The starting design is a nanobody modelled against a cupin domain-containing protein from Caulobacteraceae.

Target sequence: MTMIALKAGVAVPELTAWGSPETMGGATLEGDVQISGRTLLGTGRSRQSAGWYAATKGRFRLVYPFQEYATLIEGSLSLTDEATGETVWFEPGDSWIIPKGTPMIWEIHDERAVKHFMVSFDDL

Starting nanobody: QVKLQESGGGLVQPGESLTLSCAVSVRLDDFNFFGWYRQAPGKQREMVASIIGESSTFYLDSVKGRFTVSRDNTKNTVKLQMNSLKPEDTAIYYCNAMRGGDVPFLTYWGQGTQVTVSS

The two are predicted to dock like this:
């Protein structure tokens, strides 16, 4: 394996359909959210993985099954931590860290939101 | 297809114990995550406990020290031991599993088992 550069300003690559919030552990609250992505590091069985993720306009709930570090690449996203009630808006270039077990609401305000992600099922 | 089926729910008094089991129709080795979730009437589903690999576990703060998640590879089951049960633990409990493949993070749910702790 060699370095994989995730550079600012490059076009979003071709993404594979991954399903809906329901097939990926969540629940749709509003809209017809479609999820797509591309794995860059790790496999489906890996305890860690990294790649591209996109979700189309809508709202969904997810209780995070893993730790996540992610950077928003495209779109307008707000994230609500349901344990605290806090909502934060993100613009491209902004990053977040979500601990495993956190009950989150995703709201995608534009046609889609695109992120780079790194997740780990392990405790940090 | 992967099927998850929960069992072991029931009606108990406060302070009593229950063991929930989740039967998995395929080998457990193919999964990177097993979780127990619960949903009380009028509330959102919450993760109660999870196990990753053989022994890496997570617990919701309100159940920590009372609940224990484990896996039995020979019976293809995931278990939740629930001790010192409280009325607040009353909910439908769901088994959840996540595996990879062509679609990563693909998630499977059981149909749930009712746990009722009398008030």
């Amino acid at each position: 394996m060699t370095m994989i550069a995730l550079k600012a300003g490059v076009a979003v690559p071709e993404l594979t359909a991954w399903g809906s919030p329901e097939t990926m552990g969540g629940a749709t609250l509003e809209g017809d959210v479609q999820i797509s992505g591309r794995t860059l590091l790790g496999t489906g069985r890996s305890r860690q993985s990294a790649g591209w993720y996109a979700a189309t306009k809508g709202r969904f709930r997810l209780v995070y099954p893993f730790q996540e570090y992610a950077t928003l690449i495209e779109g307008s996203l707000s994230l609500t931590d349901e344990a605290t009630g806090e909502t934060v808006w993100f613009e491209p270039g902004d990053s977040w860290i979500i601990p495993k077990g956190t009950p989150m609401i995703w709201e995608i305000h534009d046609e889609r939101a695109v992120k780079h992600f790194m997740v780990s099922f392990d405790d940090l | 297809q992967v099927k998850l089926q929960e069992s072991g729910g029931g009606l108990v008094q406060p302070g009593e114990s229950l063991t929930l089991s989740c039967a998995v129709s395929v080998r457990l080795d193919d999964f990177n995550f097993f979780g127990w979730y619960r949903q009380a009437p009028g509330k959102q589903r919450e993760m109660v406990a999870s196990i990753i690999g053989e022994s890496s576990t997570f617990y919701l703060d309100s159940v920590k020290g009372r609940f224990t998640v484990s896996r039995d590879n020979t019976k293809n089951t995931v278990k939740l031991q629930m001790n010192s049960l409280k009325p607040e633990d009353t909910a439908i409990y769901y088994c959840n599993a996540m595996r990879g493949g062509d679609v990563p993070f693909l998630t499977y749910w059981g149909q749930g088992t009712q746990v009722t702790v009398s008030s």

Residues are numbered sequentially along each chain, not by an antibody scheme. Every structure and outcome here is a computed prediction, with no experimental test behind it.

CDR3 lies across the target's W18, T23 to G25, and a hydrophobic patch that includes F66, V119 and F121. CDR1 and CDR2 also reach target F121, along with the nearby R45, R47 and K100, while the framework rests against target R61, V63 and P65. Each mutant is made from, and compared with, the best design so far, called the working design.

## Mutant 1: N32->L

In CDR1, N32 packs against target R45 and F121 and hydrogen bonds to the backbone of target S46. The change gives a predicted gain. Leucine gives up the hydrogen bond but keeps both packing partners, and a nonpolar side chain probably suits the F121 ring better than an amide does. L32 joins the working design.

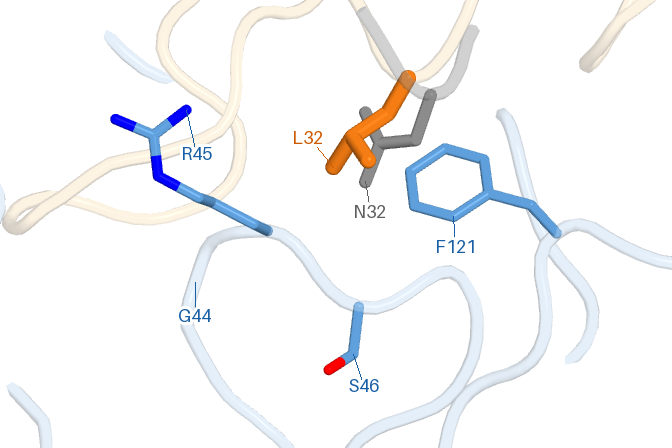
N32->L beside target G44, R45, S46 and F121, with the old side chain gray, the new one orange and target residues blue. Only one of the repeated predictions is pictured each time, with dashes for its possible hydrogen bonds; the text counts only contacts that most of the models share.

## Mutant 2: E54->G

E54 in CDR2 has no consistent contact with the target. With glycine here, predicted binding is improved. G54 makes no steady contact either, but the backbone of binder T57 gains a hydrogen bond to target K100, while binder M47 leaves target V63. The effect may be indirect, with glycine letting the loop settle differently. G54 is carried forward.

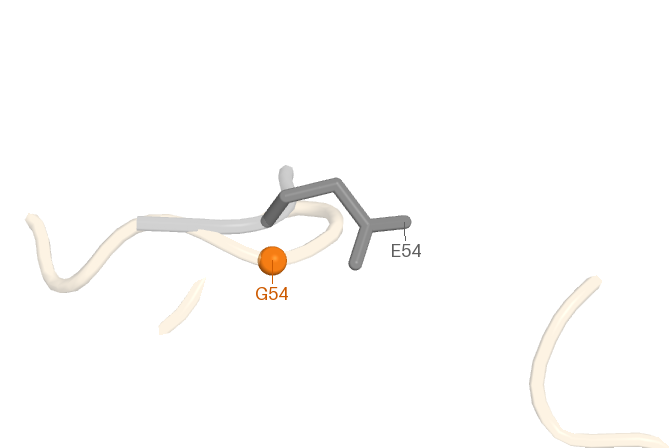
E54->G, with no target residue close enough to be drawn.

## Mutant 3: F58->Y

F58 in CDR2 lies against target K100 and G101. Predicted binding is essentially unchanged. Tyrosine covers the same residues, and its hydroxyl appears to add nothing. The working design keeps F58.

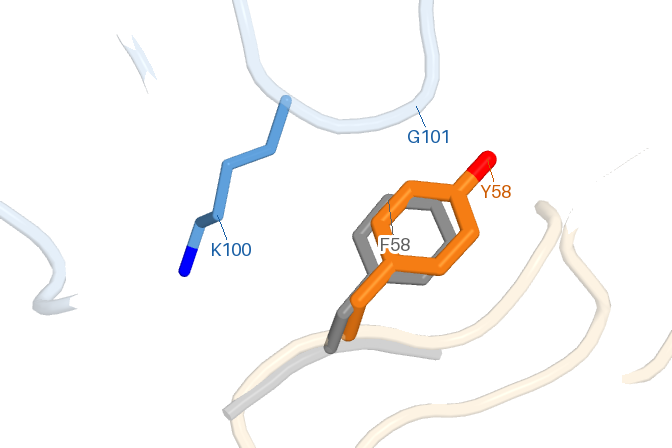
F58->Y beside target K100 and G101.

## Mutant 4: F105->L

F105 in CDR3 sits among target F66, V119 and F121. The result is a large predicted loss. Leucine retains only F121, and binder M98 loses its own contact with that ring. Being hydrophobic is apparently not enough here: leucine lacks the broad, flat face of phenylalanine.

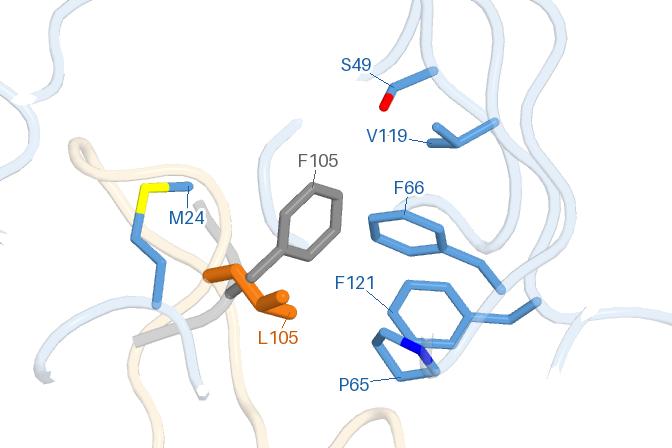
F105->L among target M24, S49, P65, F66, V119 and F121.

## Mutant 5: V103->G

V103 in CDR3 packs against target W18. This mutant is a much poorer predicted binder. Glycine only grazes target W18 and T39, and the backbone-to-backbone hydrogen bond between binder T107 and target T23 is lost, although others form. Removing the side chain probably uncovers the tryptophan and loosens the loop.

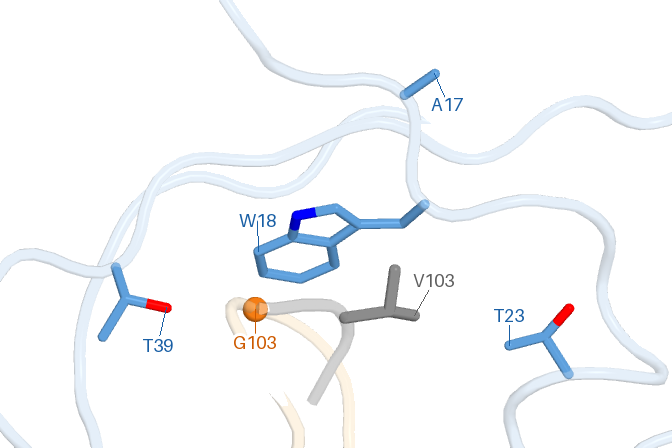
V103->G near target A17, W18, T23 and T39.

## Mutant 6: F105->T

Threonine replaces the ring that contacts target F66, V119 and F121. Predicted binding is sharply reduced. T105 packs on none of them and just brushes target T23 and M24. A short, partly polar side chain likely leaves the hydrophobic patch unfilled.

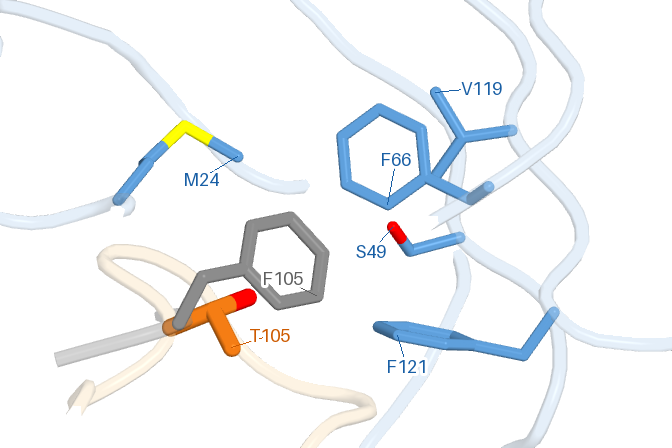
F105->T with target M24, S49, F66, V119 and F121.

## Mutant 7: I52->A + F58->D + G100->F

In CDR2, I52 packs on target R47 and F121, and F58 on target K100 and G101. G100 in CDR3 hardly reaches target G44 and R45. The predicted effect is strongly negative. F100 gains packing on target R45, but A52 and D58 make only glancing contacts, with no salt bridge from D58 to target K100. Lost CDR2 packing is a plausible cause, though the three effects cannot be separated.

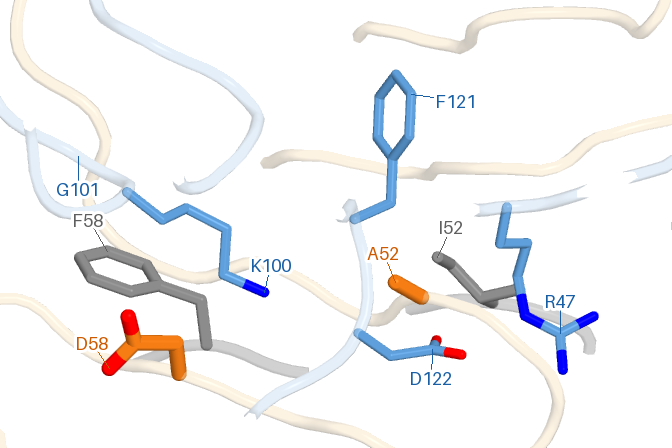
I52->A and F58->D near target R47, K100, G101, F121 and D122.

## Mutant 8: I52->E + G100->S + V103->F

I52 contacts target R47 and F121, G100 skims target G44 and R45, and V103 rests on target W18. Together the changes bring a large predicted loss. E52 keeps its neighbours and adds a salt bridge to target K100, S100 packs on target R45, and F103 still meets target W18. Binder T57 loses its hydrogen bond to target K100, but the contacts offer little explanation for so big a drop.

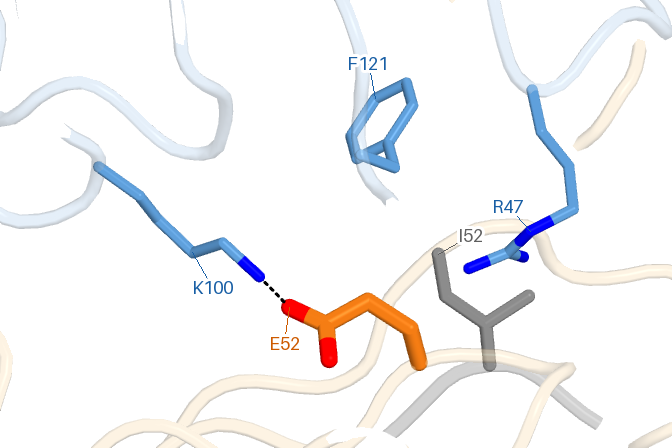
I52->E beside target R47, K100 and F121.

## Mutant 9: V103->G + F105->V + T107->S

V103 covers target W18, and F105 fills the hydrophobic patch. T107 packs on target M24 and G25 and hydrogen bonds to the backbones of target T23 and G25. Predicted binding is reduced. G103 nearly lets go of W18, V105 holds only F121, and S107 keeps T23 and M24 but loses G25. Thinner packing fits the outcome, but the contacts do not explain why the loss is milder than with V103->G alone.

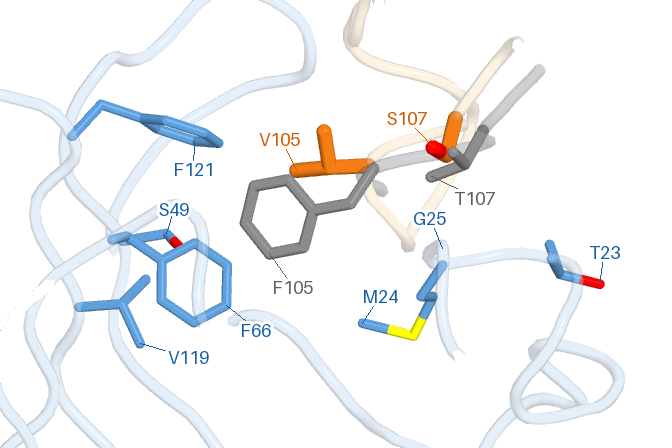
F105->V and T107->S with target T23, M24, G25, S49, F66, V119 and F121.

## Mutant 10: F33->V + G100->Y + T107->W

F33 in CDR1 bridges target P65 and F121, G100 sits loosely by target G44 and R45, and T107 binds along target T23 to G25. The combination is a far poorer predicted binder. V33 loses P65, and W107 adds packing but forfeits the hydrogen bonds. Although Y100 hydrogen bonds to target R47, the nanobody shifts, and binder Y37 and M47 come off target V63 and P65. The added bulk may be pushing it out of place.

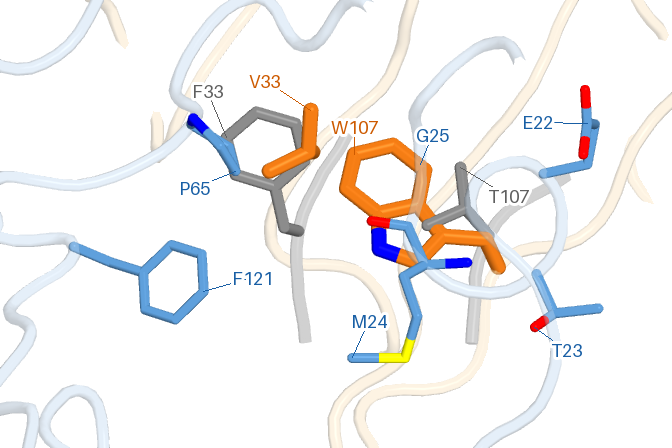
T107->W and F33->V near target E22, T23, M24, G25, P65 and F121.

## Mutant 11: L32->N + G100->E + P104->G

L32 packs on target F121, G100 has only slight contact with target G44 and R45, and P104 in CDR3 lies on target W18. Predicted binding is greatly reduced. No reliable binding pose emerges, so new contacts cannot be read. Undoing the leucine gain and freeing a proline-stiffened loop could both contribute.

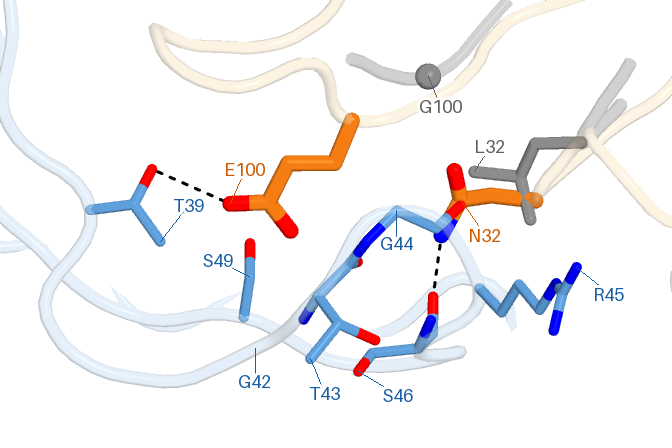
L32->N and G100->E near target T39, G42 to S46, and S49.

## Mutant 12: F33->W + G100->N + D102->Y

F33 contacts target P65 and F121, while G100 and D102 in CDR3 only brush target G44 and R45, and W18, respectively. The predicted loss is large. W33 keeps both partners, N100 hydrogen bonds to the backbone of target S46, and Y102 remains peripheral. These contacts do not account for the result. Every mutant so far that replaces G100 fares badly, perhaps because the loop needs glycine's backbone freedom, but each carries other changes.

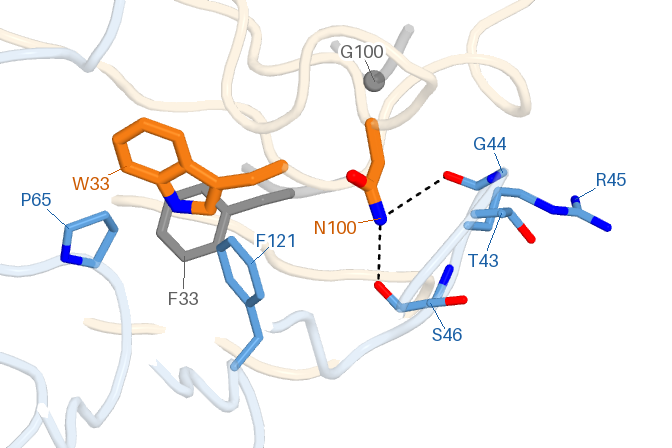
G100->N and F33->W near target T43 to S46, P65 and F121.

## Mutant 13: I52->L

I52, against target R47 and F121, is swapped for its isomer. The predicted effect is negative. Leucine keeps both contacts and also reaches target D122, while binder T57 now hydrogen bonds to target K100 without using its backbone. A nonpolar group may sit poorly beside the D122 carboxylate.

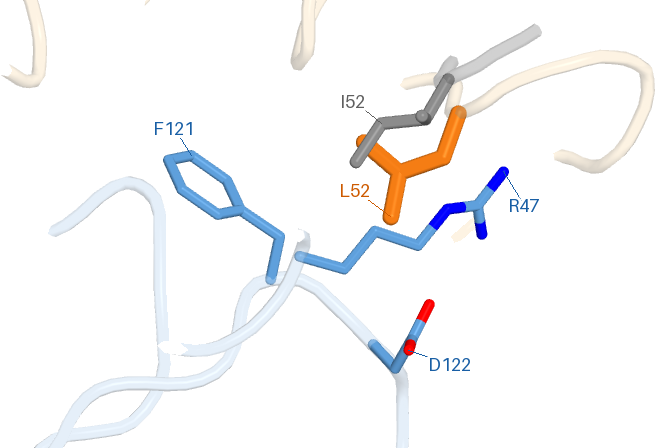
I52->L beside target R47, F121 and D122.

## Mutant 14: L106->A

L106 in CDR3 makes only light contact with target T23. The alanine version is a poorer predicted binder. Its contact is just as slight and nothing else changes, so the cause is unclear. A larger side chain may help support the loop.

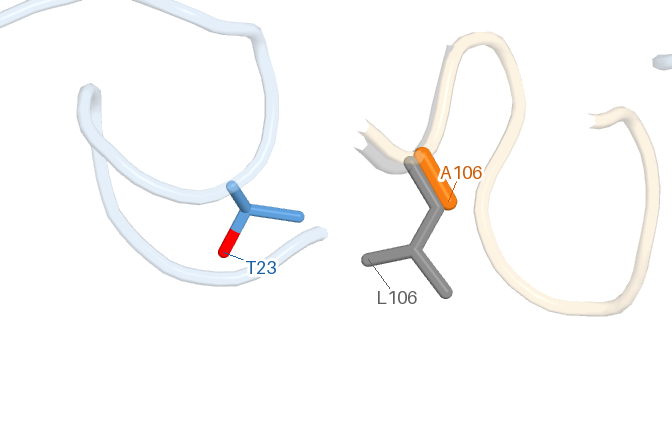
L106->A next to target T23.

## Mutant 15: L32->F + I52->D + T107->V

L32 and I52 both pack on target F121, I52 also meets target R47, and T107 runs along target T23 to G25. The outcome is a large predicted loss, with no dependable pose to inspect. Extra bulk and a new charge around F121 could be responsible, as could the missing hydroxyl at binder position 107.

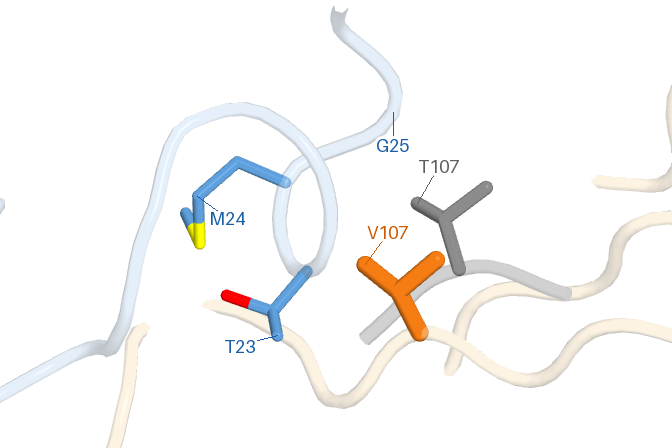
T107->V beside target T23, M24 and G25.

## Mutant 16: I52->S + L106->Y + T107->A

I52 packs on target R47 and F121, L106 grazes target T23, and T107 contacts target T23 to G25, with hydrogen bonds at both ends. Predicted binding is greatly improved. S52 stays on F121 and hydrogen bonds to target D122, and Y106 packs on T23. A107 loses G25 but keeps the M24 packing and the backbone bond to T23, so the threonine hydroxyl is dispensable in this setting. A small donor beside the aspartate and a ring over T23 are both plausible benefits, but neither is tested alone. All three changes enter the working design.

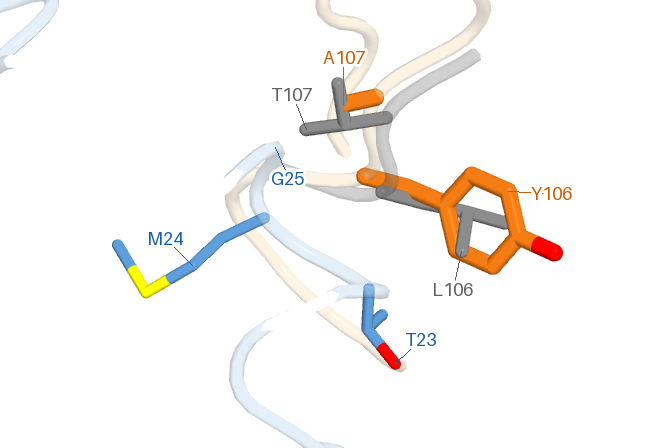
T107->A and L106->Y beside target T23, M24 and G25.

## Mutant 17: F105->H

In the updated working design, F105 touches target M24, F66, V119, F117 and F121. The predicted effect is about neutral. Histidine reaches fewer residues but keeps both F66 and F121, which leucine, threonine and valine did not in the earlier background. A flat ring may therefore matter more than hydrophobicity alone. F105 stays.

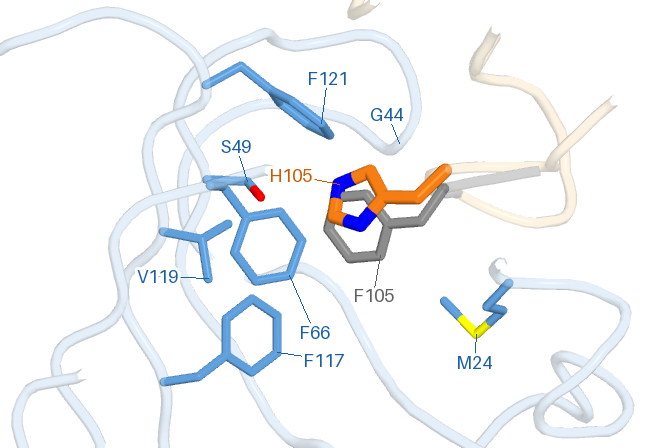
F105->H among target M24, G44, S49, F66, F117, V119 and F121.

## What the target wants

The best design is mutant 16, carrying N32->L + I52->S + E54->G + L106->Y + T107->A. It is a far better predicted binder than the start, with a confidently modelled interface.

Final nanobody: QVKLQESGGGLVQPGESLTLSCAVSVRLDDFLFFGWYRQAPGKQREMVASISGGSSTFYLDSVKGRFTVSRDNTKNTVKLQMNSLKPEDTAIYYCNAMRGGDVPFYAYWGQGTQVTVSS

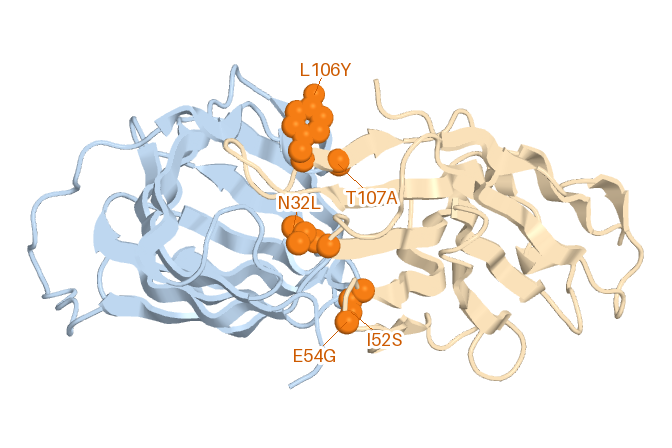
The whole final complex, with the target pale blue, the binder pale orange and side chains that differ from the start as orange spheres.

The predictions favor a hydrophobic cluster around target F121, built from binder L32, F33, M98 and an aromatic ring at 105 that also reaches target F66. Target W18 is best kept covered by binder V103 and P104. Along target T23 and M24, the favored design has a ring at 106 and a small residue at 107 that preserves the backbone hydrogen bond.

In CDR2, the predictions favor glycine at 54 and, as part of a combination, serine at 52. These two and binder S56 hydrogen bond to the target's acidic D122 and D123 segment. Either phenylalanine or tyrosine at 58 serves against target K100 and G101, while binder Y37, Q44 and M47 support the interface at target R61 and V63.

The clearest things to avoid are a non-aromatic residue at 105 and glycine at 103, followed by leucine at 52 and alanine at 106. Acidic residues at 52, tryptophan at 107 and replacements for G100 also go with predicted losses, though only in combined mutants.